A binder for this site has to cover exposed hydrophobic side chains while also accommodating the charged residues and backbone groups that lie among them, on a surface made of helix, strand and loop. The target is a dinitrogenase iron-molybdenum cofactor biosynthesis domain-containing protein from Prolixibacteraceae.

Its sequence is: MIAISATDKKLTAPMDLRFGRAPYFFISDGEESRFIVNPYCHEETDVAPRVVKLLSEAKVDKLITGEVGPKAHTSLYKNRIQIIMLDEERIKISQVLRKIKF

The starting design is a 92-residue minibinder: SVKTDLLKFMIEIMERVREKLLKAGKGEVAAKTKALIDQLKKGEFDAIDDSMDLIDNNDDLTPTFEEALEDMGGDGAAQKKFERLYTQFFFN

Folding the sequences together gives this model.
């Protein structure tokens, strides 16, 4: 299962360069695909561990996102989620799908 | 197949995009979409990526593409169909 941090719930939306502050995640296993809401994106504390738990419970094993802070990186590693970091400004989810080979 | 289903669906979407561009007086961009539609109709799968590359790299076309999907109806069903087919295309 892959996850991509998203600014909006559509493939033509930009990927969100923020991990924990992204309002949505695009989730797919290649057969089924969905956008999930990140309920923690506006929280003041414990954002990274809560988002990582959300992704782990969705059985995500690969995360494509922009920046990942040290706390988020540690939590993702502990949950065996591979991190693919892209720093391209305004790259769209559709473009990520063309760029990343699954 | 997923590839054939996506190809057919892309033709439907891109024809609606072209119609919207012509109504907006954007003839030059509409001609680019016509060329891609013709490639899709010949069964050229590379035209799928080329069509989305055109849409994604043009700020005027992205909203037009989204409007075309909305016009195809089903309270987001067309958008969900595109999401499914387009994602499956790269996993296979």

All structures and binding outcomes here are a computer model's predictions, not measurements.

The first round puts lysine in place of Tyr86, in binder helix 5. The tyrosine lies against the target's Leu11, Ser94 and Leu97 and hydrogen-bonds to its Arg98. The mutation is predicted to be strongly deleterious and is dropped. The model cannot place this variant reliably, but losing a broad ring beside the leucines is a plausible cause.

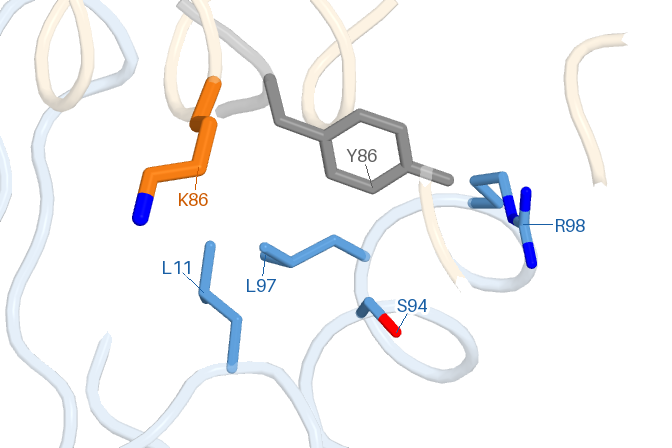
Lysine (orange) in place of binder Tyr86 (gray), with target Leu11, Ser94, Leu97 and Arg98 in blue. Each close-up shows one of several predicted models, with close polar atoms joined by dashes; the text follows the consensus of the predictions, so the two can differ.

Next comes aspartate in place of Glu66, in binder helix 4. The glutamate rests on a target loop, forming a salt bridge with Lys10 and a hydrogen bond with Thr12. By the model, this variant is more likely to bind, and it becomes the best design so far. Aspartate keeps these polar links with less packing, while binder Tyr86 gains a hydrogen bond to the backbone of target Ser94. The binder may sit a little differently, though it also loses some packing at target Leu97 and Arg98.

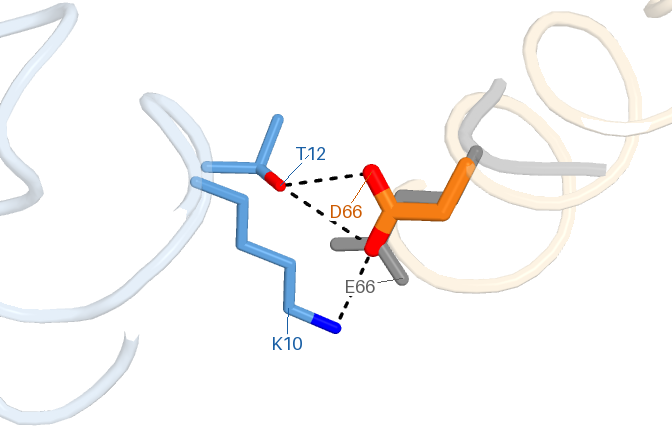
Aspartate in place of binder Glu66, with target Lys10 and Thr12.

Round three tries methionine in place of Phe91, at the end of binder helix 5, where the ring touches target Ile2, Ser28, Asp29, Gly30 and Phe102. This is predicted to be beneficial and is carried forward. Methionine gives up target Ser28 and Asp29 and reaches Leu97, so its flexible chain probably fits the hydrophobic part of this patch better.

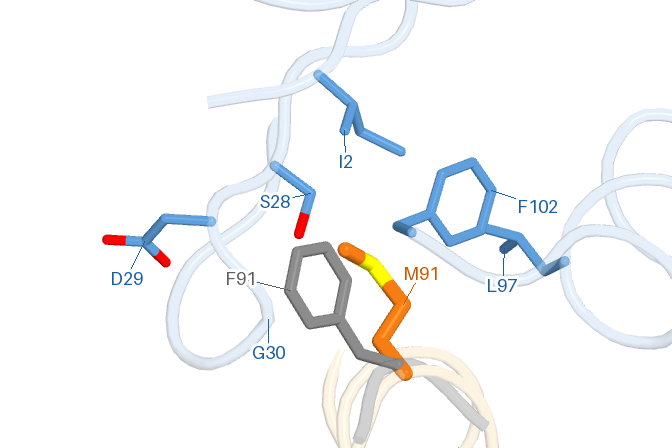
Methionine in place of binder Phe91, with target Ile2, Gly30, Leu97 and Phe102.

Round four puts threonine in place of binder Tyr86, which now spans target Leu11, Ser94, Leu97 and Arg98. The model makes this variant far less likely to bind than the best design so far, so tyrosine stays. Threonine reaches only target Leu11. Together with the lysine result, this suggests that the position needs a large ring with a polar tip to bridge the target's loop and helix.

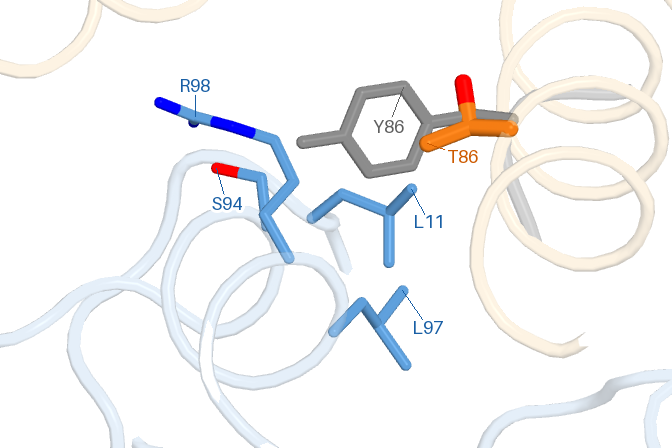
Threonine in place of binder Tyr86, with target Leu11, Ser94, Leu97 and Arg98.

In binder helix 5, Gln79 hydrogen-bonds to the backbone of target Lys9. Aspartate in place of Gln79 is predicted to be neutral and is not kept. It makes no lasting contact, but binder Glu83 picks up target Phe26 and Ser33, which may compensate.

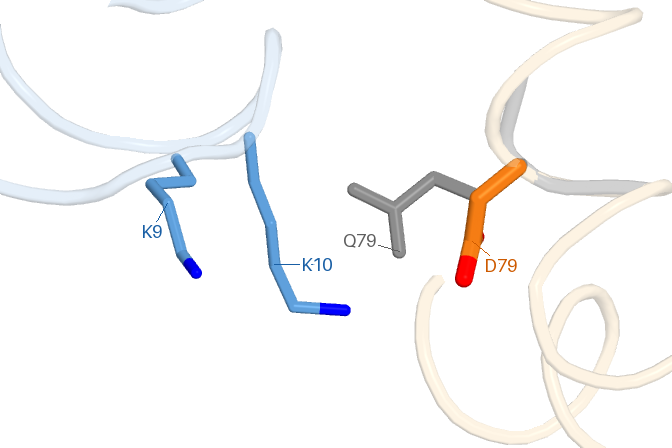
Aspartate in place of binder Gln79, with target Lys9 and Lys10.

Round six sets valine in place of Thr33, in binder helix 2, away from the target. The predicted effect is neutral, and threonine remains. Valine is also out of reach, which probably explains the result, although binder Met52 now touches target Arg98.

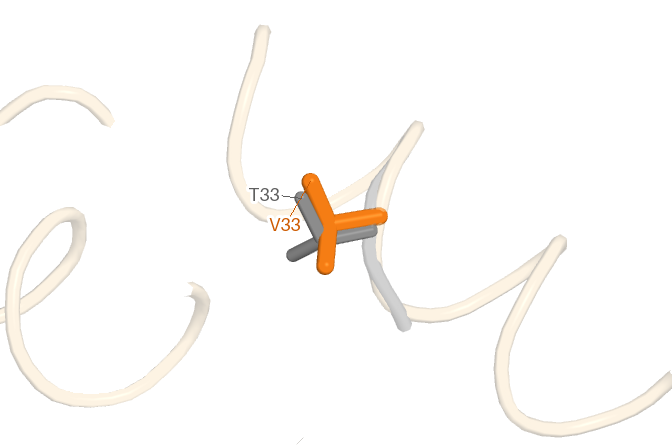
Valine in place of binder Thr33, with no target residue near enough to show.

Glutamate in place of Arg84 reverses a charge in binder helix 5, where the arginine only grazes target Glu31 and Ser33. Modelled binding is about as likely as before, and the mutation is set aside. Binder Glu84 and Lys80 gain hydrogen bonds to the backbone of target Ser33. Exposed hydrogen bonds compete with water, which may be why these add so little.

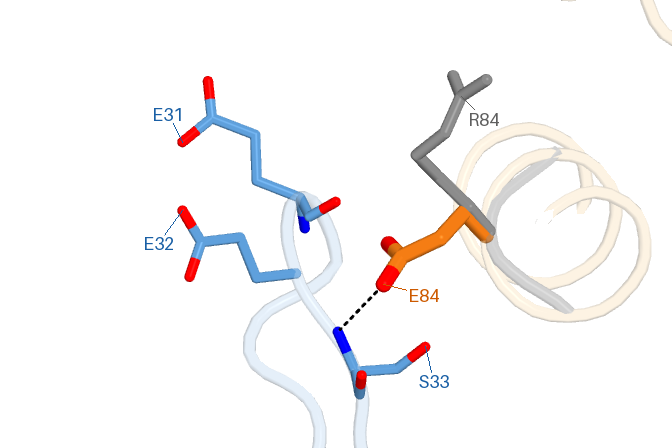
Glutamate in place of binder Arg84, with target Glu31, Glu32 and Ser33.

Round eight tests alanine in place of Asp49, a residue of binder helix 3 that brushes target Arg98. The mutation is predicted to be beneficial and joins Asp66 and Met91 in the best design so far. Alanine's contact is just as faint, so the contacts do not explain the gain. Its preference for helices is one possible reason.

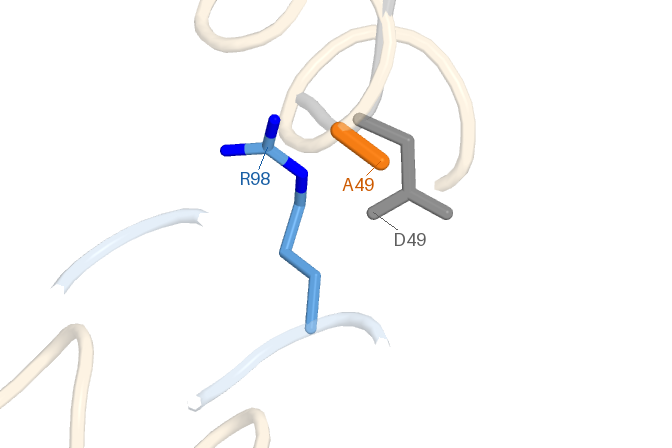
Alanine in place of binder Asp49, with target Arg98.

The next mutation is tyrosine in place of binder Asp66, the partner of target Lys10 and Thr12. It is predicted to be neutral, so aspartate is retained. Tyrosine loses the salt bridge but lies against the same target residues and keeps the hydrogen bond to Thr12. Packing may stand in for charge pairing here. Since tyrosine matches aspartate, shortness alone cannot explain aspartate's advantage over glutamate.

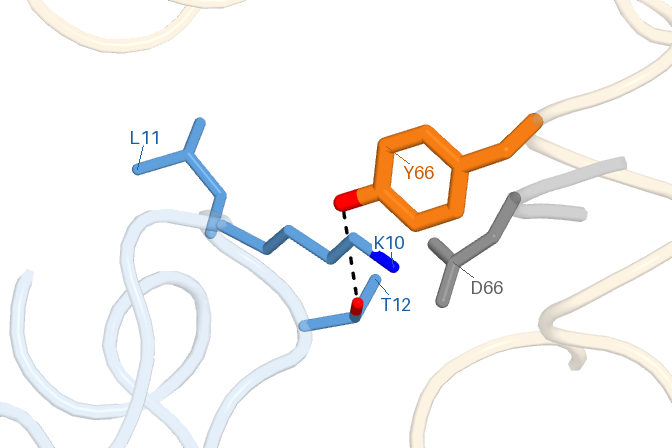
Tyrosine in place of binder Asp66, with target Lys10, Leu11 and Thr12.

Round ten places threonine in place of Glu83, which leans from binder helix 5 onto target Leu11 and Phe35. By the model, binding is no more or less likely, and glutamate stays. Threonine holds only target Leu11, suggesting that the Phe35 contact is dispensable or is offset as binder Thr87 reaches target Leu97.

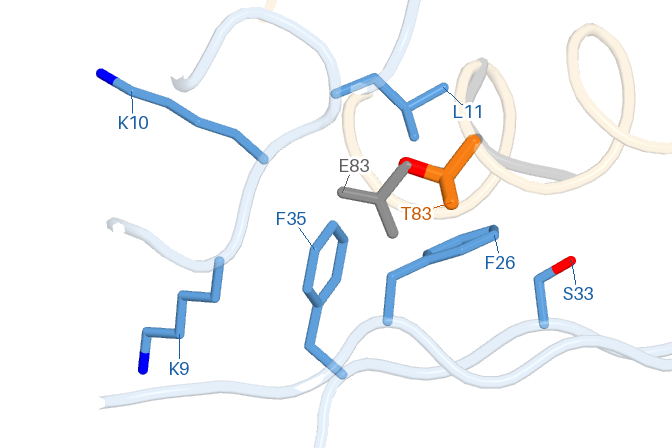
Threonine in place of binder Glu83, with target Leu11, Phe26, Ser33 and Phe35.

At the binder's C-terminus, Asn92 hydrogen-bonds to the backbone of target Gly30. Glutamine in place of Asn92 has a neutral predicted effect and is not adopted. The hydrogen bond disappears, while binder Asp59 pairs with target Lys92. Chain ends are often mobile, so the lost bond may be worth little.

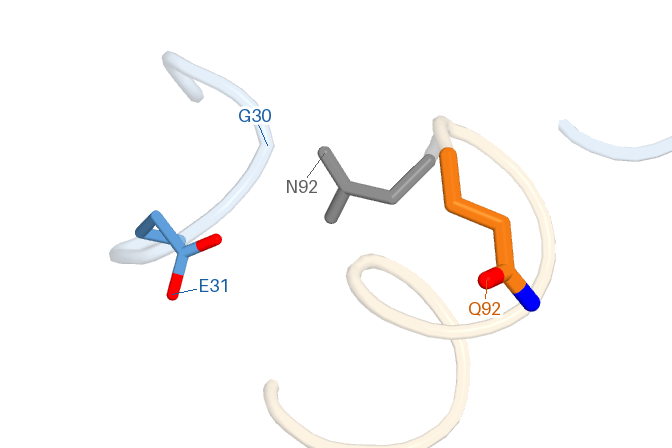
Glutamine in place of binder Asn92, with target Gly30 and Glu31.

Round twelve uses alanine in place of Gln88, in binder helix 5. The glutamine touches target Glu31 and hydrogen-bonds to its backbone. The prediction is neutral, and the best design so far is unchanged. Alanine merely skims target Gly30, which implies that the glutamine's contacts are not essential.

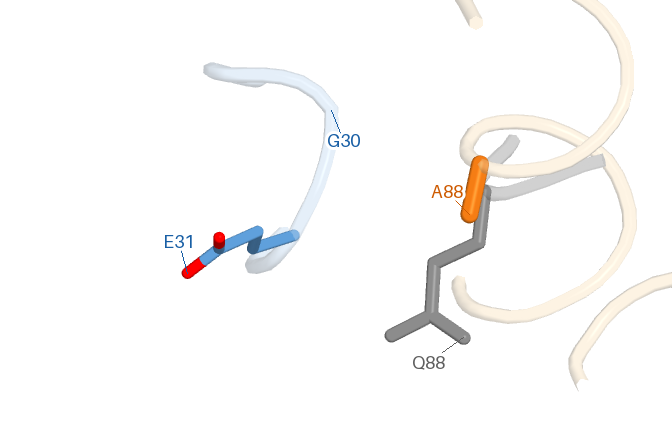
Alanine in place of binder Gln88, with target Gly30 and Glu31.

Tyrosine in place of binder Gln88 alters the same contact with target Glu31. This variant is less likely to bind, by the model, and is discarded. Tyrosine finds no stable partner, and although new contacts form elsewhere, binder Asn57 loses target Gln95 and binder Thr87 loses target Phe26. A rigid ring here may nudge the binder out of position.

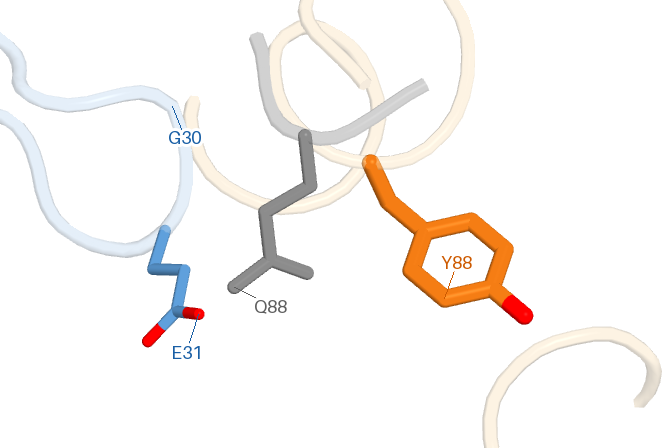
Tyrosine in place of binder Gln88, with target Gly30 and Glu31.

Round fourteen has tyrosine in place of Phe45, which sits in binder helix 3 without engaging the target. The change is predicted to be neutral and is left out. The added hydroxyl presumably lies too far from the target to matter.

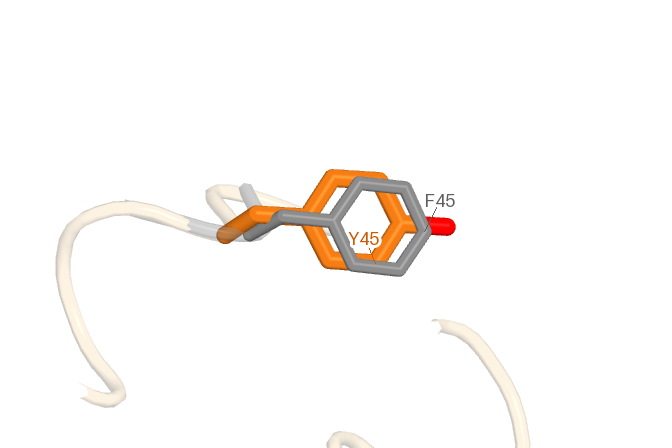
Tyrosine in place of binder Phe45, with no target residue near enough to show.

Another round puts arginine in place of binder Gln88, again beside target Glu31. Modelled binding is about equally likely, so glutamine stays. Arginine preserves the old contacts and adds salt bridges to target Glu31 and Glu32. The cost of ordering a long side chain and stripping water from the charges may cancel their attraction.

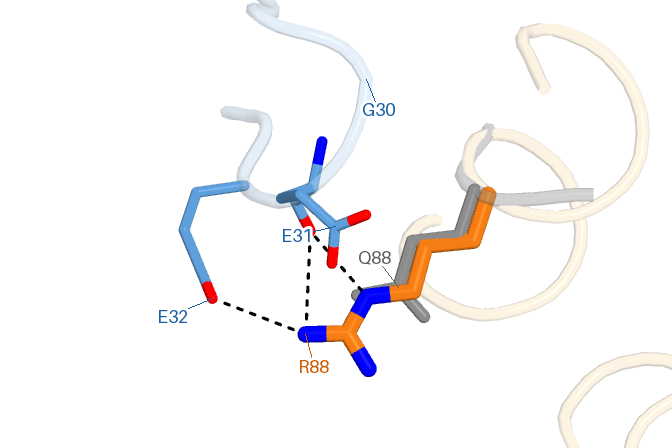
Arginine in place of binder Gln88, with target Gly30, Glu31 and Glu32.

Round sixteen tries glutamate in place of Asp56, in binder helix 3. The aspartate touches target Lys92 and Gln95, hydrogen-bonds with Lys92 and Ser94, and forms a salt bridge with Arg98. The mutation is predicted to be neutral and is not kept. Glutamate reproduces these contacts, which probably explains the tolerance, though binder Asn57 and Tyr86 lose some of theirs.

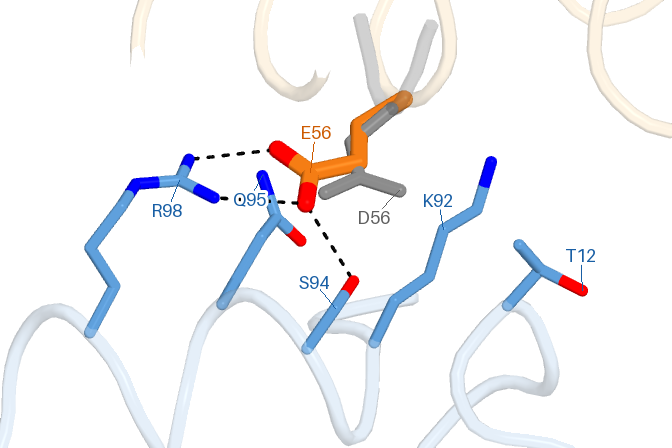
Glutamate in place of binder Asp56, with target Lys92, Ser94, Gln95 and Arg98.

The best design overall carries alanine in place of Asp49, aspartate in place of Glu66 and methionine in place of Phe91. By the model, it is far more likely to bind than the start, and its interface is predicted with confidence.

Its sequence is: SVKTDLLKFMIEIMERVREKLLKAGKGEVAAKTKALIDQLKKGEFDAIADSMDLIDNNDDLTPTFDEALEDMGGDGAAQKKFERLYTQFFMN

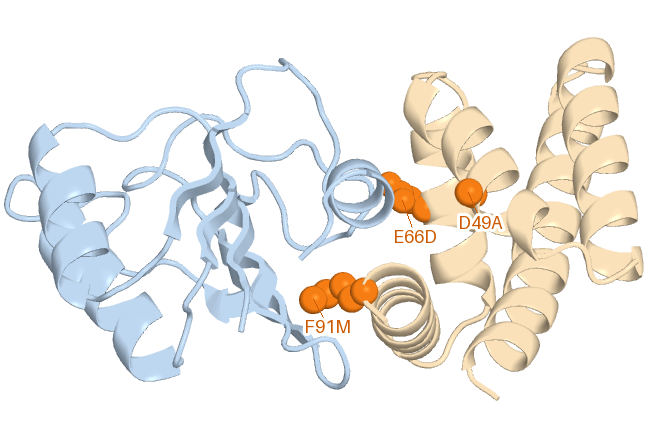
The final complex, with the target pale blue, the binder pale orange and the side chains that differ from the start as orange spheres.

The predictions favor a binder whose helix 5 covers the target's hydrophobic residues, with tyrosine at binder position 86 spanning target Leu11 and Leu97, and flexible methionine at binder position 91 against target Ile2 and Phe102. Around this core, either acidic side chain at binder position 56 pairs with target Arg98, and aspartate or tyrosine at binder position 66 suits target Lys10 and Thr12. Alanine is preferred to aspartate at binder position 49.

The substitutions to avoid in the binder are lysine or threonine at 86 and tyrosine at 88, where small or flexible side chains are tolerated. Otherwise, adding or removing polar contacts at binder positions 79, 84, 88 and 92 makes little difference to predicted binding.